# Mutating a nanobody against a Zymobacter membrane protein

The starting design is a 113-residue nanobody that sits against a mostly helical surface of a predicted membrane protein from Zymobacter. All structures and effects described here are computed, with each design judged at its modelled interface, and none is measured.

Target sequence: MTGALVEFTHHDHQDSVYTTRIGLIFRKTLTITAEGLQWKNRFIHFNDIAAIGWGGLYPIYSFIPTGTIYCILLQDDRDRFPTQIVTRRKSVYKKIVEQLWEHACSRLMISLLVGLQHGKRYRFSSAVIDDRGLYISRPRLLRPSEMFYFTWDRVDLWSNNGQLFIGQRNGLFHQLPYASCDNIHLLEAMVSSAIEHGYDQLSQLLK

Starting nanobody: EVQLVESGGGVVQPGGSLRLSCVASRISRNGLFMAWYRQTPGNQRDWLATISRSGTAVYADSVKGRFTVSRDNAKNTVYLQMNSLRPEDTALYYCRDLFNNYWGQGTLVTVSS

Numbering is sequential along each chain and follows no antibody scheme. Target residues are marked as such, and all others belong to the nanobody.

CDR1 and CDR2 cover a helical stretch running from target W101 to L113, with hydrophobic contacts from L32 and F33 and polar ones from R53 and S54. CDR3 reaches target S193, H197 and Y199, and joins framework W47 against the target's C-terminal residues. Each trial is compared with the parent sequence, the best design up to that point.

Trial 1. The model suggests that F33L/T50I leaves affinity far lower than before. In the parent, F33 lies against target M109, I110 and L113, while T50 hydrogen-bonds to the backbone of target L206. Leucine is smaller than phenylalanine, and isoleucine lacks threonine's hydroxyl. The variant has no reliable placement, so neither change can be singled out.

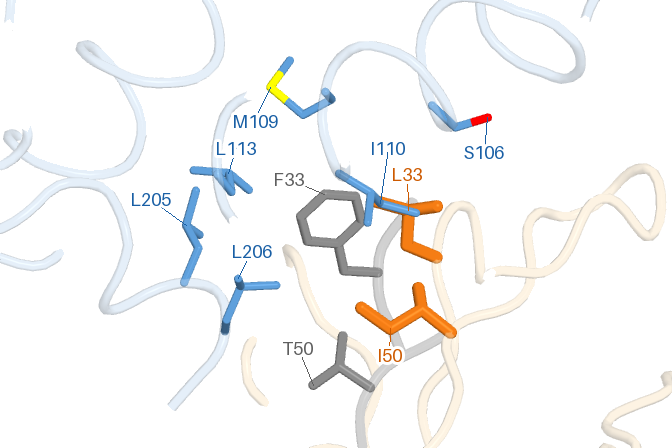
F33L/T50I near target M109, I110, L113 and L206, with old side chains in gray, new ones in orange and target residues in blue. Only one of the repeated predictions is pictured each time, with dashes for its possible hydrogen bonds; some don't hold up in repeat predictions, and the text doesn't count them.

Trial 2. With S52R/L98A, the complex is predicted to form far less readily. S52 sits against target S106 and I110, where a long, charged arginine may not fit. Alanine removes most of the side chain that L98 rests on target L206 and K207. The model settles on no clear arrangement.

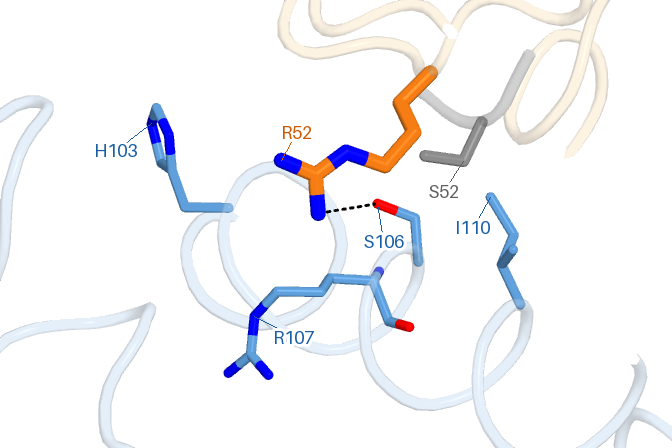
S52R with target H103, S106, R107 and I110.

Trial 3. The predicted interface for L32R/T56Y is likely far worse than the parent's. L32 contacts target W101, S106 and M109, a largely nonpolar patch that may accept a charge poorly. Tyrosine adds bulk where T56 meets target I110. The variant's own contacts are unresolved.

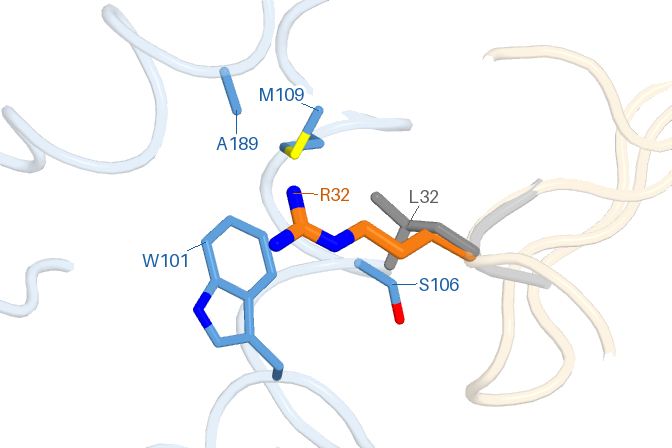
L32R, overlaid on the parent's pose, with target W101, S106 and M109.

Trial 4. L32F/T50I sharply lowers modelled affinity and leaves the placement uncertain. Phenylalanine keeps position 32 hydrophobic but needs more room beside target W101 and M109. T50I has now appeared in two large losses, suggesting that its hydrogen bond to target L206 matters, although it is never tested alone.

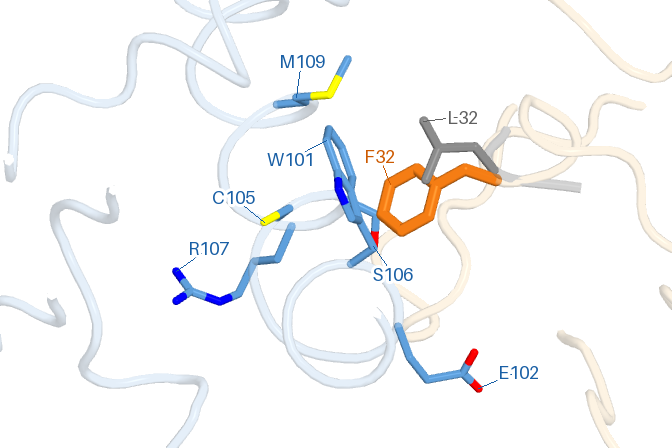
L32F, overlaid on the parent's pose, near target W101, S106 and M109.

Trial 5. Upon R53K/R96W, the complex is expected to form much less readily, and no dependable pose emerges. R53 makes a salt bridge with target E102, and R96 hydrogen-bonds to target Y199. Lysine keeps the charge but lacks arginine's broad guanidinium group, while tryptophan substitutes a rigid, neutral ring. Either could disturb a polar anchor.

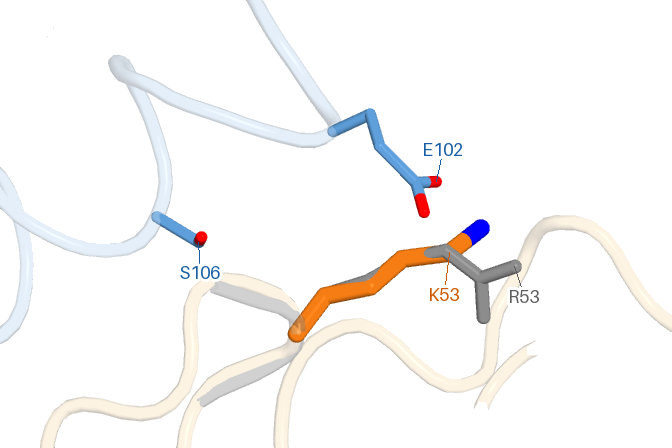
R53K, overlaid on the parent's pose, with target E102 and S106.

Trial 6. The computed interface for S52Y/S54Y is far poorer than the parent's. Both serines lie close to the target helix, and S54 touches target H103 and hydrogen-bonds to target S106 through both backbone and side chain. Two aromatic rings plausibly crowd this close approach, though the model cannot place the variant with confidence.

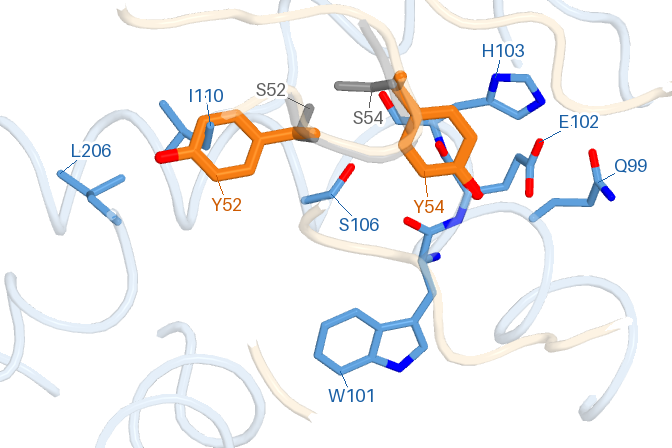
S52Y/S54Y, overlaid on the parent's pose, near target E102, H103, S106 and I110.

Trial 7. The model suggests that F33L/L98F greatly weakens binding. The pair reduces the side chain facing target M109, I110 and L113 and enlarges the one facing target L206 and K207. Both remain hydrophobic, so shape may be the difficulty, but there is no trustworthy structure to show it.

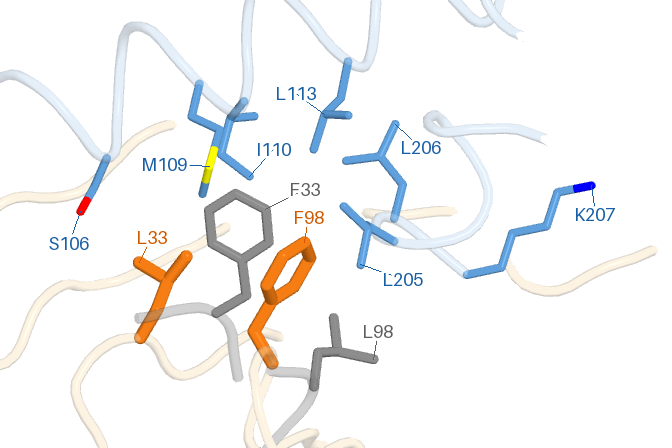
F33L/L98F with target M109, I110, L113, L206 and K207.

Trial 8. With S54A/T56D, the complex is predicted to form about as readily as before. A54 loses the hydroxyl bond to target S106 but keeps the backbone bond and the contact with target H103. D56 still touches target I110 and now also meets the oppositely charged target R107. The pose shifts, and these changes may offset each other. The starting design remains the parent.

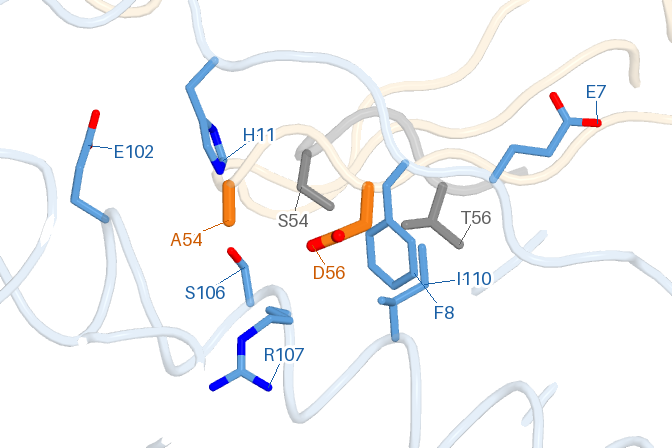
S54A/T56D near target E102, S106, R107 and I110.

Trial 9. The predicted interface for F33Y/S54N is likely much worse than the parent's. Tyrosine brings a hydroxyl toward nonpolar target M109, I110 and L113, and asparagine enlarges position 54 beside target H103 and S106. Either could be unfavorable, and no convincing pose is found.

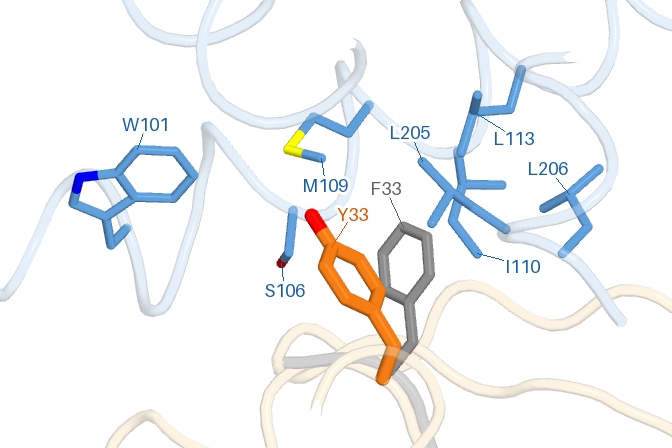
F33Y, overlaid on the parent's pose, near target M109, I110 and L113.

Trial 10. L98P/F99D leaves expected affinity far below the parent's, with no well-defined complex. Proline constrains the backbone at position 98, which hydrogen-bonds to target H197 in the parent. Aspartate replaces the F99 ring that rests on target M109, S193 and L205. Burying a carboxylate there is probably costly, though the two effects are not separated.

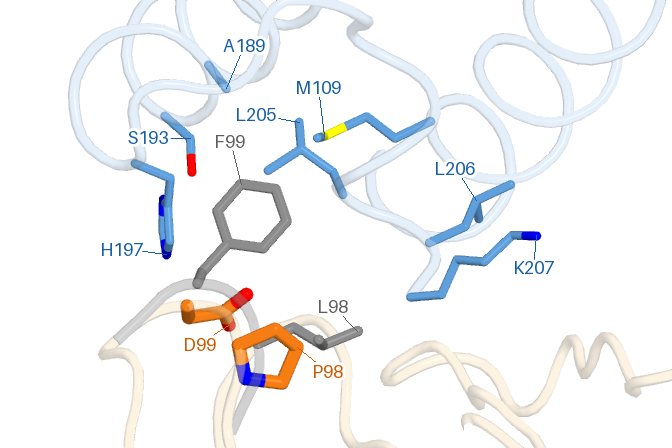
L98P/F99D, overlaid on the parent's pose, near target M109, S193, H197 and L205.

Trial 11. Upon L32D/R53S, the modelled complex forms far less readily. Aspartate puts a charge where L32 covers target W101 and M109, and serine cannot replace the R53 salt bridge to target E102. The binding geometry is uncertain, but the pair plausibly removes neighboring hydrophobic and electrostatic supports.

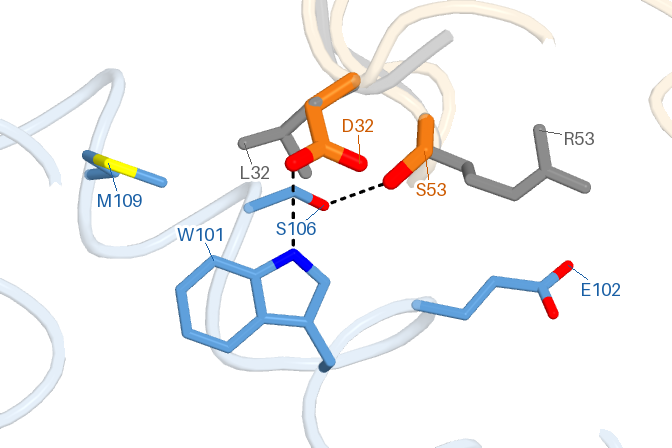
L32D/R53S with target W101, E102, S106 and M109.

Trial 12. The predicted interface for F33L/N100D is likely better than the parent's. L33 keeps target I110 but gives up target M109 and L113. N100 had no consistent contact, and D100 only grazes target H197. Nearby, the F99 backbone gains a hydrogen bond to target S193, while W47 loses its bond to target L206. These contacts do not clearly explain the gain. They do show that leucine can be accommodated at 33, which points suspicion at its partners in trials 1 and 7. Both mutations enter the parent sequence.

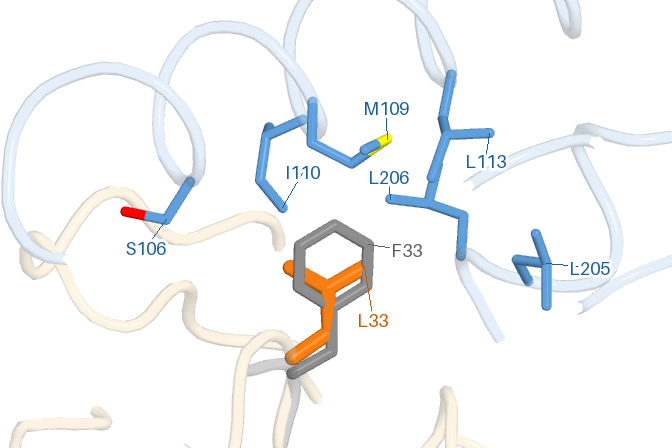
F33L near target M109, I110 and L113.

Trial 13. The model suggests that S54A/T56N raises affinity. In this parent, S54 already hydrogen-bonds only through its backbone, to target E102 and S106. A54 keeps both bonds and the contact with target H103, so the hydroxyl appears dispensable. Position 56 moves from target I110 to target R107, a polar neighbor that may suit an amide. Trial 8 used a different parent, so it cannot isolate the effect of asparagine against aspartate. Both mutations are carried forward.

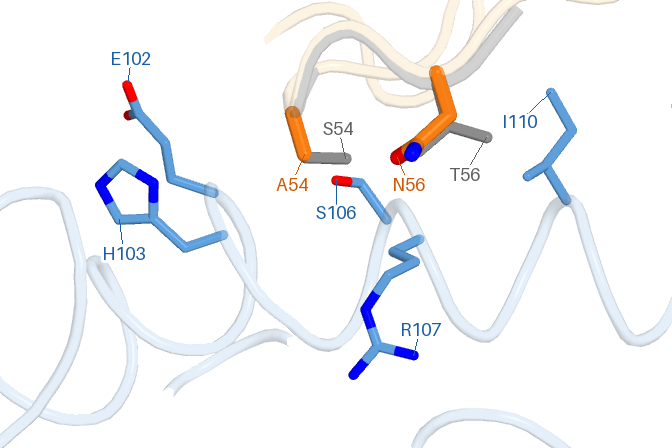
S54A/T56N with target E102, H103, S106, R107 and I110.

Trial 14. With N56R/F99L, the complex is predicted to form much less readily. R56 leaves target R107, perhaps through charge repulsion, to touch target I110 and hydrogen-bond to target S111. F99 had spread across target M109, L113, A189, M190, S193 and L205. Of these, L99 packs only against target M109 and L205, although its backbone bonds to target S193 and H197. The pose shifts: Y37 reaches target K207, L98 loses it, and L32 lets go of target S106 and M109. Leucine probably underfills the site, though R56 may share responsibility. The parent is unchanged.

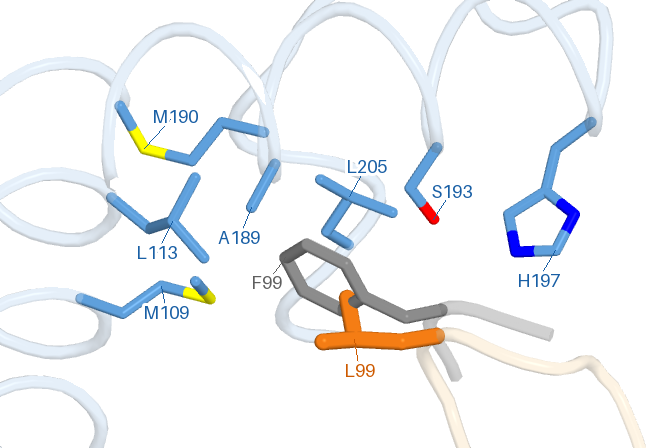
F99L near target M109, L113, A189, M190 and L205.

Trial 15. The computed interface for S28T/L98P is likely better than the parent's. Position 28 has no lasting target contact before or after. P98 keeps target L205, releases target L206 and K207, and moves its backbone hydrogen bond from target H197 to target Y199. Around it, T50 gains packing on target L206, the F99 backbone bonds to target H197, and N101 bonds to target Y199, while F99 loses target M190. Proline may hold CDR3 in a shape that favors this network, in which case F99D is the likelier cause of the loss in trial 10. Both mutations join the parent sequence.

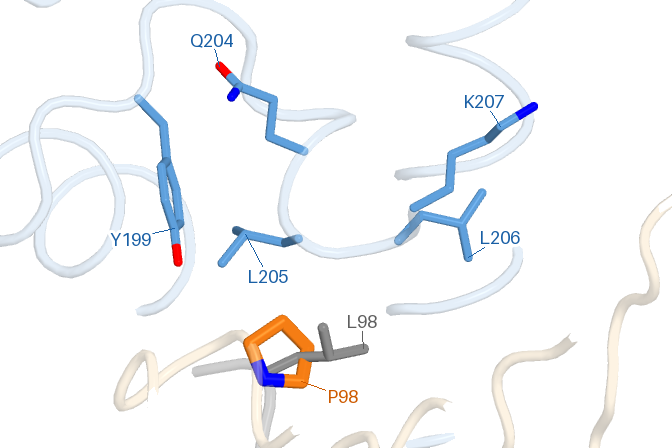
L98P with target Y199, L205, L206 and K207.

Trial 16. S52R/N56K lowers predicted affinity greatly, and the nanobody has no settled position. Arginine again replaces the small serine against target S106 and I110, while lysine brings positive charge toward target R107. Crowding and repulsion are both plausible, and neither mutation is kept.

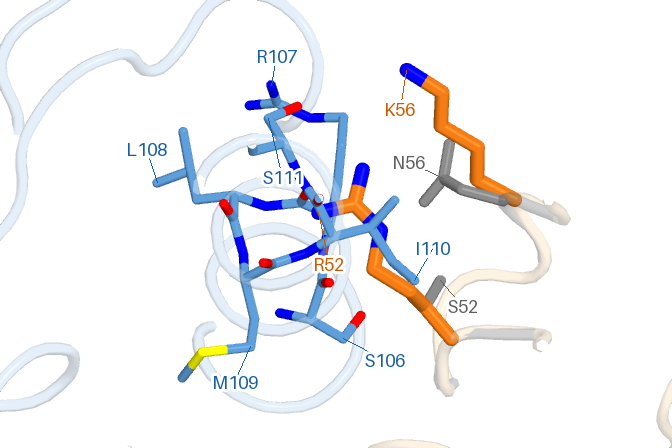
S52R/N56K, overlaid on the parent's pose, near target S106, R107 and I110.

The best design overall is that of trial 15, carrying S28T/F33L/S54A/T56N/L98P/N100D. It is predicted to bind far better than the starting design, with a confidently modelled interface in which W47 again hydrogen-bonds to target L206.

Final nanobody: EVQLVESGGGVVQPGGSLRLSCVASRITRNGLLMAWYRQTPGNQRDWLATISRAGNAVYADSVKGRFTVSRDNAKNTVYLQMNSLRPEDTALYYCRDPFDNYWGQGTLVTVSS

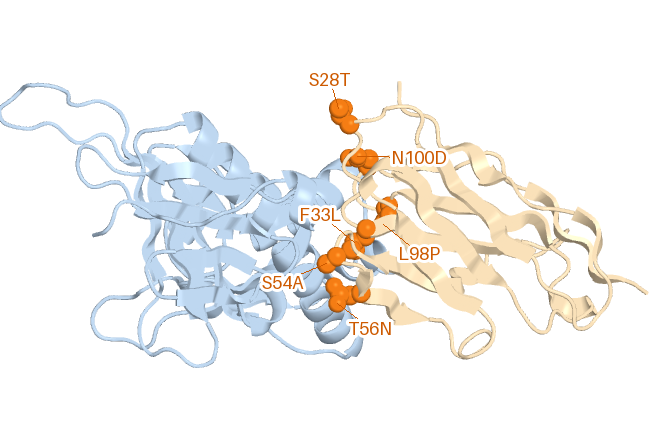
The final complex, with the target in pale blue, the nanobody in pale orange and side chains that differ from the start as orange spheres.

Because every trial changes two residues, the preferences at single positions are inferences. Along the target helix, the predictions favor L32 against target W101 and M109, L33 against target I110, and R53 paired with target E102. They favor small residues at 52 and 54 beside target S106, and a polar side chain without positive charge at 56, next to target R107.

Toward the target's C-terminus, they favor a hydroxyl at 50 for the backbone of target L206 and an aromatic F99 against target M109, A189 and L205. P98 beside it accompanies a network of hydrogen bonds from R96, P98, F99 and N101 to target S193, H197 and Y199. The predictions argue against charge at 32 or 99, bulk at 52 or 54, positive charge at 56, and giving up T50 or either anchoring arginine.